The surface covered by the binder was a stretch of β-strands and adjoining loops on a DUF3078 domain-containing protein from Saprospiraceae, where aromatic side chains lay among acidic and basic ones. The binder, a 66-residue miniprotein, met it with an N-terminal loop and two helices. All structures and binding outcomes described here were estimated by computation, and none was measured.

Target sequence: MKGIHLFVFLCFLKPCFSQDLLFVRSFYSDDFSHWVLQDSNHVELGSIQSFQSFKTVRDHWNIRFGESSGSVKLHWKENPNEWDYLFNQISYYAAPVWPKQFDKWRITNNSANYSLSYTVDNEGINWSLYNSKEEVIAFMYNEYSRDLRDWIVEYDAQKIDPALLLFGVFLSCKYSTKEK

Starting binder sequence: MPEQPLPSPEEQERRKRESDARETPAERHSRKLSQILMRYALAGGNLAAVAGMLLDLYREVLRDAQ

Each new design was made from the best one so far, called the working design, and was compared with it.

## Design 1: P7L

The first mutation evaluated was P7L, and the resulting binder was predicted to hold the target far more tightly than the starting design. In the binder's N-terminal loop, Pro7 had touched only the target's Phe27. Leu7 packed against Arg25, Phe27 and Val36 and formed a main-chain hydrogen bond with Phe27. Proline lacks an amide hydrogen and restricts the backbone, so leucine plausibly helped both by reaching farther and by letting the loop pair with the target chain.

The pose shifted as well. The binder's Pro5 and Gln12 gained hydrogen bonds to the target's Ser29 and Gln38, respectively, and its Leu6 moved from Val36 to Tyr28, while two contacts made by the helices were lost. P7L was carried forward in the working design.

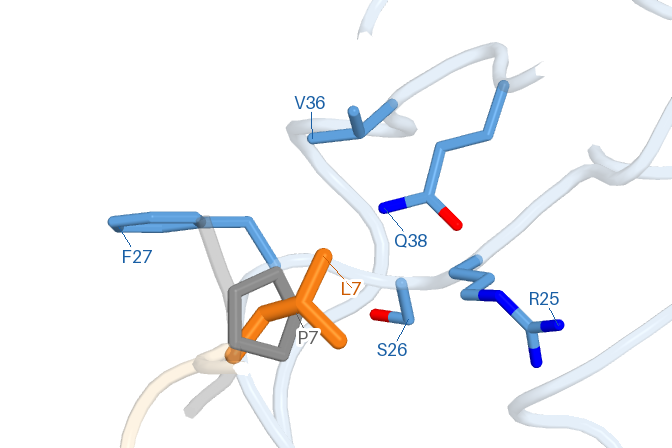
P7L beside the target's Arg25, Phe27 and Val36, with the old side chain in gray, the new one in orange and target residues in blue. Each close-up shows one of several predicted models, with close polar atoms joined by dashes; the text follows the consensus of the predictions, so the two can differ.

## Design 2: L42F

With L42F in place, the binder was expected to bind less well than the working design. Leu42, on the second helix, had packed against the target's Val136, Ile137, Phe139 and Glu154, and its backbone had hydrogen-bonded to Lys159. Phe42 kept the first three partners and reached Gln19, Tyr155 and Asp156, but lost Glu154 and the hydrogen bond. The binder's Ala41 also parted from Phe139. The rigid ring probably fitted this patch less closely than a branched aliphatic chain, despite its wider reach.

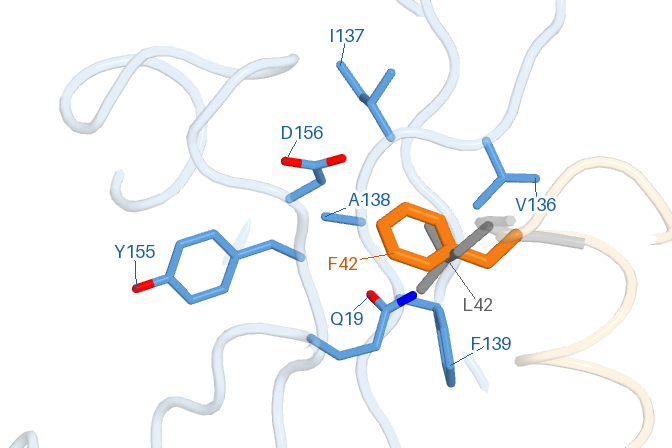
L42F among the target's Gln19, Val136, Ile137, Phe139, Tyr155 and Asp156.

## Design 3: Q35N+R39K

Carrying Q35N+R39K, the binder was greatly impaired in predicted binding, and it could not be placed reliably on the target. On the second helix, Gln35 had rested against the target's Tyr141, and Arg39 had formed a salt bridge with Glu154. Both mutations preserved chemical character but shortened the side chain, so either contact may have fallen out of reach. Their separate effects could not be distinguished.

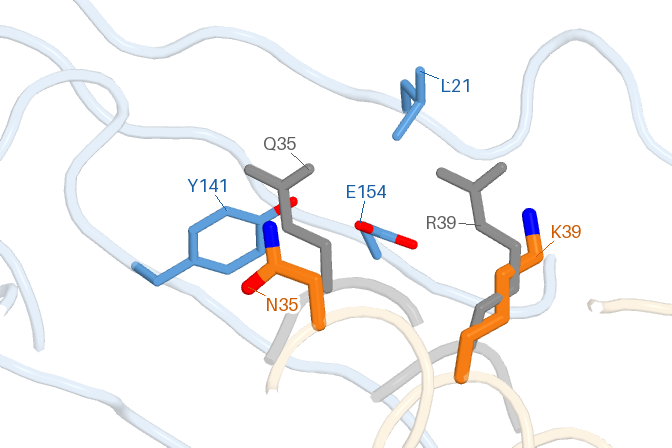
Q35N+R39K laid onto the earlier design's pose, near the target's Leu21, Tyr141 and Glu154.

## Design 4: K16L

The K16L variant showed a large loss in computed affinity, with no dependable bound arrangement. Lys16, on the first helix, had packed against the target's Tyr144. Leucine might seem a natural partner for an aromatic ring, but it is branched and less adaptable than lysine, and its shape may have been awkward here. The one known contact did not explain so large a loss.

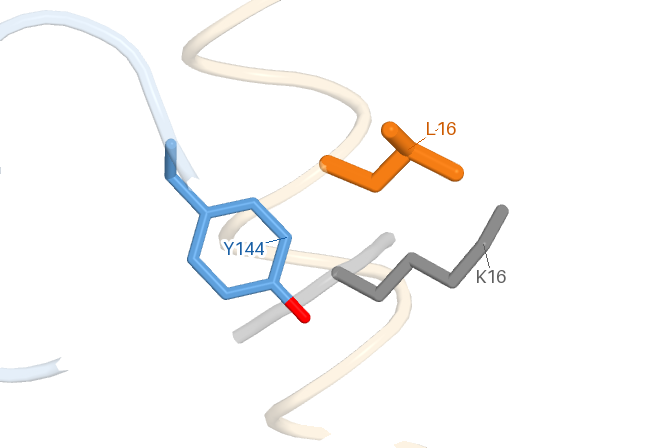
K16L next to the target's Tyr144.

## Design 5: R15M

Next to be evaluated was R15M, which gave a far looser binder in the prediction and left its position on the target uncertain. The binder's Arg15, on the first helix, had formed a salt bridge with the target's Asp150, hydrogen-bonded to the backbone of Ser26, and packed against Tyr144 and Arg149. Methionine could imitate the arginine's hydrocarbon stem but not its charged tip. The polar interactions therefore seemed to be worth much more than any relief from the like charge of Arg149.

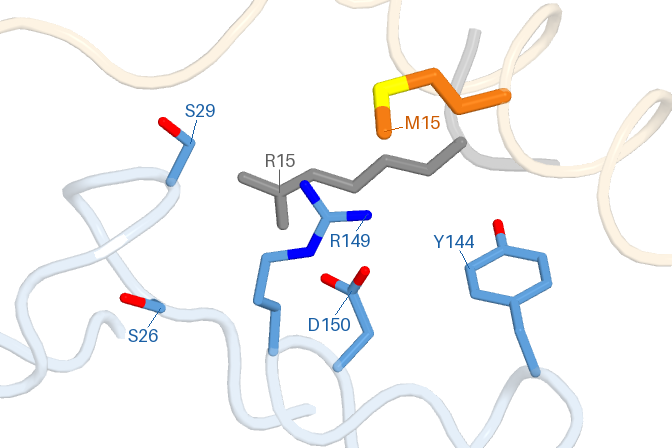
R15M with the target's Ser26, Ser29, Tyr144, Arg149 and Asp150.

## Design 6: R15I+R39Y

With R15I+R39Y in place, the binder was expected to bind much more weakly, and again no trustworthy complex emerged. The mutations removed two salt bridges, one from the binder's Arg15 to the target's Asp150 and the other from Arg39 to Glu154. Neither isoleucine nor tyrosine could supply a positive charge. Since R15M alone had been so damaging, the change at position 15 may have been sufficient, and the cost of Tyr39 remained unknown.

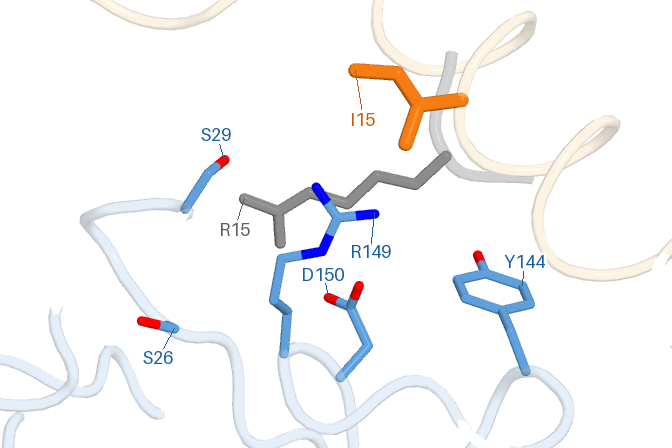
R15I laid onto the earlier design's pose, near the target's Ser26, Tyr144, Arg149 and Asp150.

## Design 7: L7V+Q12V

Carrying L7V+Q12V, the binder was weaker than the working design in modelled binding. Val7 still touched the target's Arg25 and Phe27, but lost Val36 and the main-chain hydrogen bond with Phe27. On the first helix, Val12 packed against Arg25 and His42 but could not reproduce the hydrogen bonds from Gln12 to Gln38 and His42.

Elsewhere, the binder's Pro5 lost its bond to Ser29 and its Glu11 lost a salt bridge with Arg149. A few new contacts, including one from the binder's Pro9 to His42, apparently did not compensate. Either valine could have contributed to the decline.

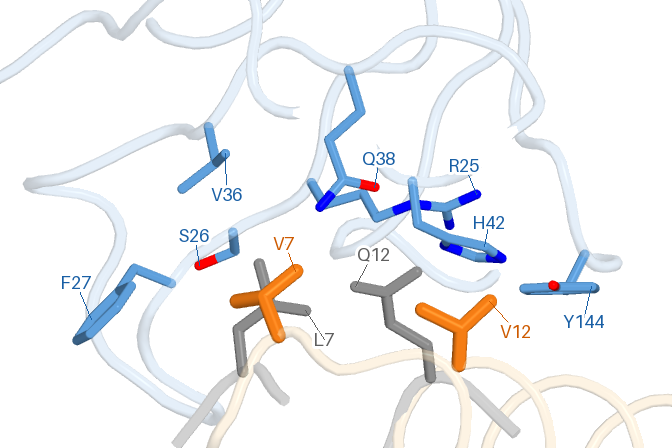
L7V+Q12V against the target's Arg25, Phe27, Val36, Gln38 and His42.

## Design 8: L42Y

The L42Y variant suffered a large loss in predicted affinity. The pose shifted, and Tyr42 touched only the target's Gln19, giving up all the contacts of leucine, including those with Val136, Ile137 and Phe139. The binder's Ala41 again left Phe139. Together with L42F, this suggested that the patch accepted aromatic rings poorly, and that a hydroxyl, which is costly to bury without a partner, made matters worse.

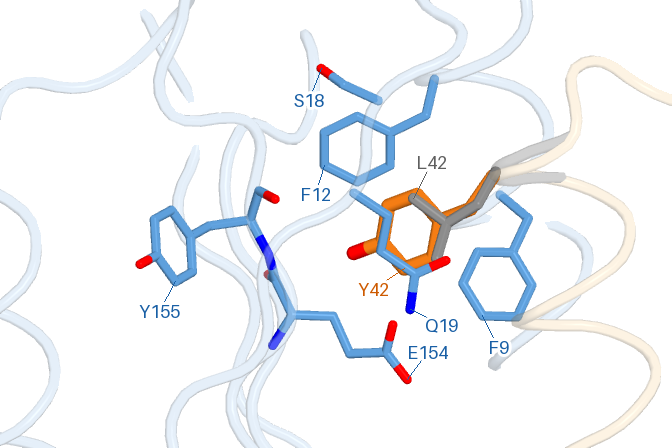
L42Y, with the old binder laid onto the new pose, near the target's Phe9, Phe12, Gln19, Glu154 and Tyr155.

## Design 9: K16A

When K16A was evaluated, the resulting binder was predicted to be about as tight as the working design. Ala16 still packed against the target's Tyr144, and the binder's Gln4 gained a contact with Asp30. Neither the charge nor the length of lysine appeared to be required, so the earlier loss with leucine more likely came from what it added than from what it removed. With no clear gain, the working design kept Lys16.

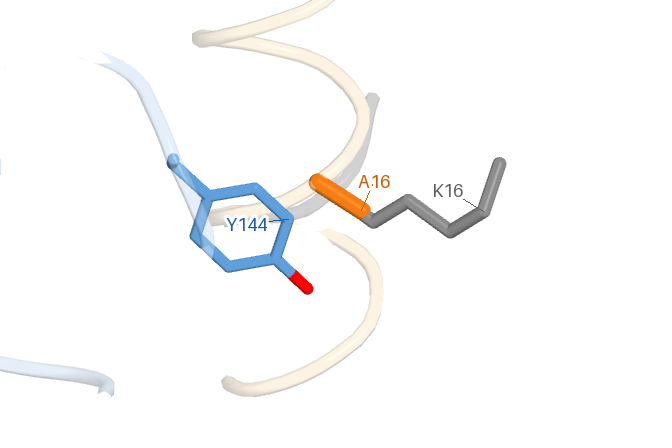
K16A next to the target's Tyr144.

## Design 10: P5A+R15K

With P5A+R15K in place, the binder was expected to bind about as well as before, although its pose shifted. Lys15 kept the packing against the target's Tyr144 and the salt bridge with Asp150, and added a bridge to Asp147, while losing the contacts with Ser26 and Arg149. Set beside the methionine and isoleucine designs, this pointed to positive charge as the main requirement at position 15.

In the binder's N-terminal loop, Pro5 had hydrogen-bonded to the target's Ser29. Ala5 instead packed against Tyr28 and Ser29 and took over the main-chain bond to Phe27 from Leu7, while the binder's Pro2 and Glu3 came into contact with the target. Gains and losses seemed to balance, and neither mutation was kept.

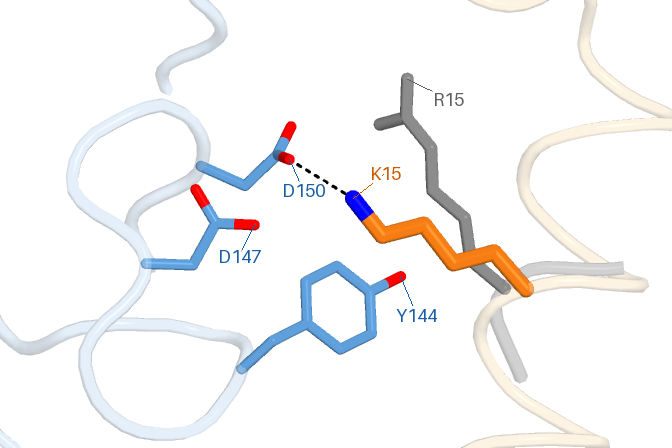
R15K, with the old binder laid onto the new pose, beside the target's Tyr144, Asp147 and Asp150.

## Design 11: K16W

Carrying K16W, the binder was severely impaired in computed binding, and its placement on the target became unreliable. A large indole ring had replaced the slender lysine that lay against the target's Tyr144. Because alanine was tolerated and leucine was not, the simplest inference was that this site had little room for hydrophobic bulk close to the helix.

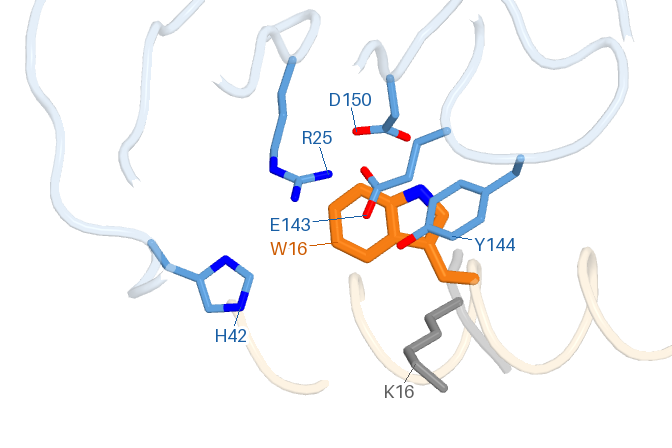
K16W laid onto the earlier design's pose, near the target's Arg25, His42, Glu143, Tyr144 and Asp150.

## Design 12: L7V

The L7V variant, this time on its own, showed a loss in predicted affinity. Val7 packed against the same target residues as leucine, Arg25, Phe27 and Val36, but the main-chain hydrogen bond with Phe27 disappeared. So did the links from the binder's Pro5 to Ser29, Glu11 to Arg149 and Gln12 to Gln38, although Gln12 found a new hydrogen bond to Arg25. The shorter, β-branched side chain probably seated the loop differently. This mutation could thus have accounted for the decline in design 7 without Q12V.

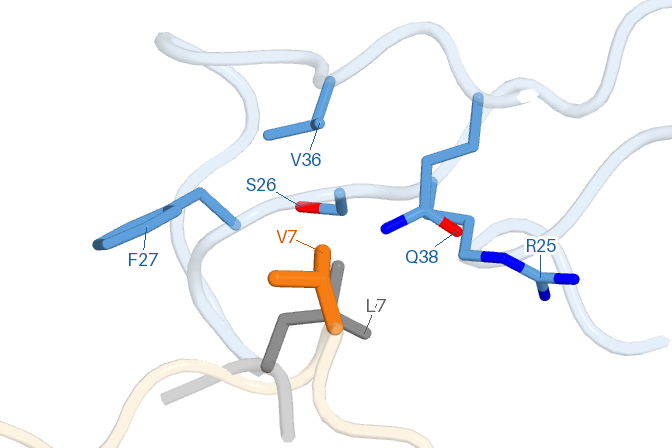
L7V against the target's Arg25, Phe27 and Val36.

## Design 13: K16R+M38G

The pair evaluated next was K16R+M38G, and the resulting binder was predicted to be tighter than the working design. Arg16 packed against the target's Tyr144 as lysine had, consistent with a site that accepted long chains if they were flexible and polar at the tip. On the second helix, Met38 had lain against Phe139 and Tyr141, whereas Gly38 only grazed Phe139, and Ala41 lost its contact with that ring.

Farther back along this helix, however, Ser34 gained a hydrogen bond to the target's Asp121 and Ser30 packed against Glu123. The binder's Gln4 also reached Asp30. Removing the methionine may have let the helix settle closer, despite glycine's low helix propensity, but neither mutation was tested alone. Both joined P7L in the working design.

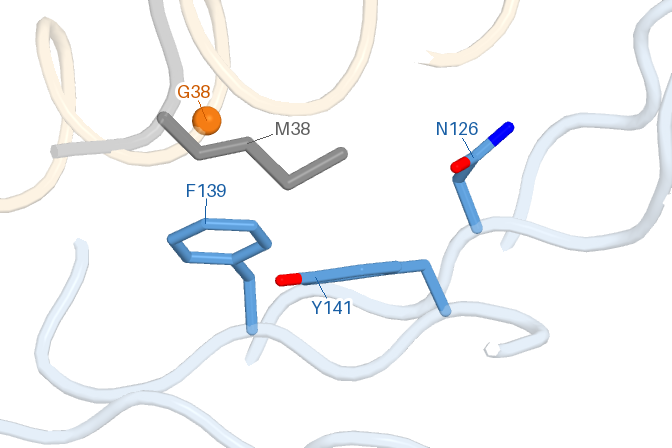
M38G near the target's Asn126, Phe139 and Tyr141.

## Design 14: Q35I

With Q35I in place, the binder was expected to bind better still. Ile35 packed against the target's Tyr141, just as glutamine had, and no other contact changed. The gain presumably lay in the quality of that contact, since a hydrocarbon side chain can cover an aromatic ring without the cost of stripping water from an amide. Q35I was carried forward.

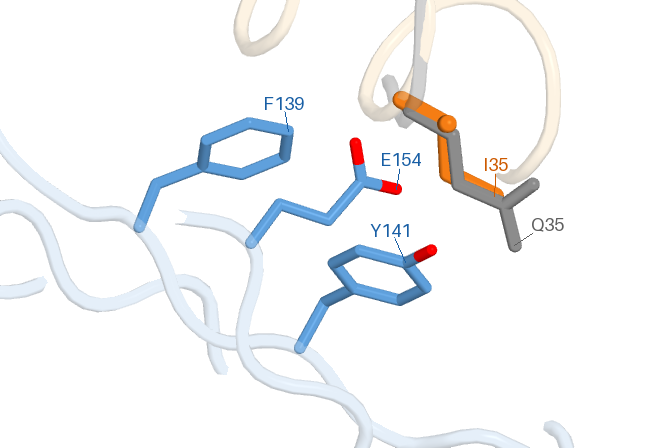
Q35I with the target's Phe139, Tyr141 and Glu154.

## Design 15: E23D

Carrying E23D, the binder fell behind the working design in modelled binding. Glu23, in the loop between the helices, had both packed against and hydrogen-bonded to the target's Ser145. Aspartate, one methylene shorter, kept only the hydrogen bond. The binder's Arg31 gained bonds to the backbone of Asn142 and Glu143, but its Glu18 came near the like-charged Asp147, and its Gln4 and Pro5 lost their hydrogen bonds at Ser29 and Asp30. The shorter link may have drawn the binder into a less favorable seating.

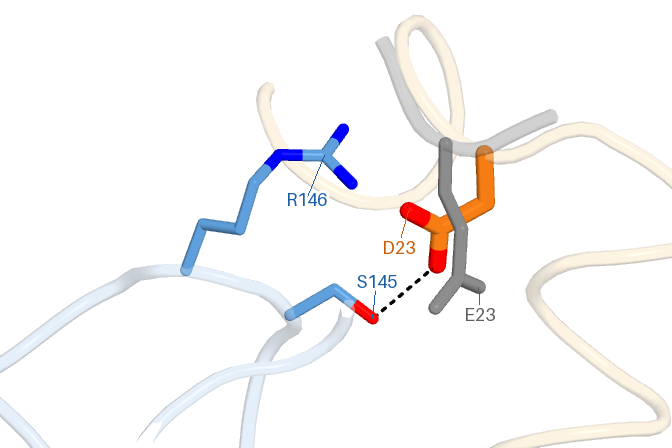
E23D beside the target's Ser145 and Arg146.

## Design 16: R14Q

The R14Q variant showed a loss in computed affinity. Arg14, on the first helix, had sat close to the target's Arg149, an apparent repulsion, and Gln14 made no lasting contact with the target. The binder's Gln12 gained a hydrogen bond to Arg25, but Gln4 and Pro5 again lost theirs at Ser29 and Asp30. The local contacts did not explain these distant changes, and removing a like charge brought no net benefit.

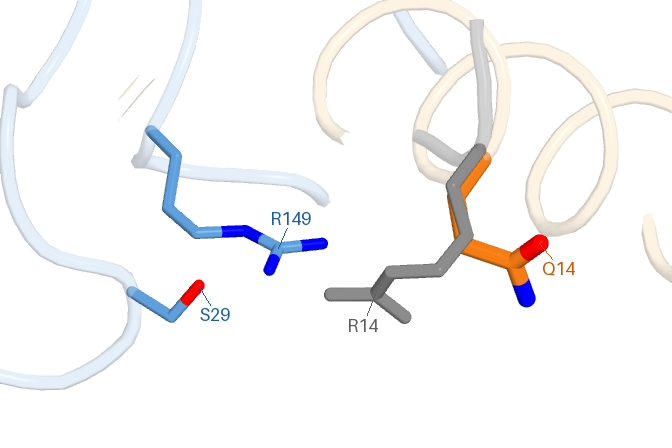
R14Q near the target's Ser29 and Arg149.

## The resulting binder

The best design overall was design 14, which combined P7L+K16R+Q35I+M38G. It was predicted to bind far better than the starting design, and its interface was modelled with confidence.

Final binder sequence: MPEQPLLSPEEQERRRRESDARETPAERHSRKLSIILGRYALAGGNLAAVAGMLLDLYREVLRDAQ

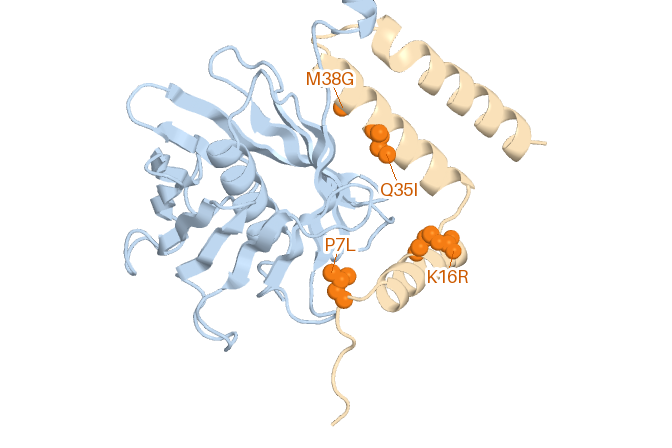
The whole final complex, with the target in pale blue, the binder in pale orange and the side chains that differ from the start as orange spheres.

Against this target, the predictions favored a binder held at several separate places. In the N-terminal loop, they preferred leucine at position 7 to proline or valine, with its side chain on the target's Arg25, Phe27 and Val36 and its backbone paired with Phe27. On the first helix, they favored a positive charge at position 15 facing Asp150, and either alanine or a flexible basic residue at position 16 beside Tyr144. Arg14 and Glu23 were best retained.

On the second helix, they favored isoleucine at position 35 against the target's Tyr141 and leucine at position 42 on Val136, Ile137 and Phe139. Glycine at position 38 and the salt bridge from Arg39 to Glu154 were supported only by paired mutations. The changes most strongly disfavored were a hydrophobic residue in place of the charge at position 15, leucine or tryptophan at position 16, and an aromatic ring, above all tyrosine, at position 42.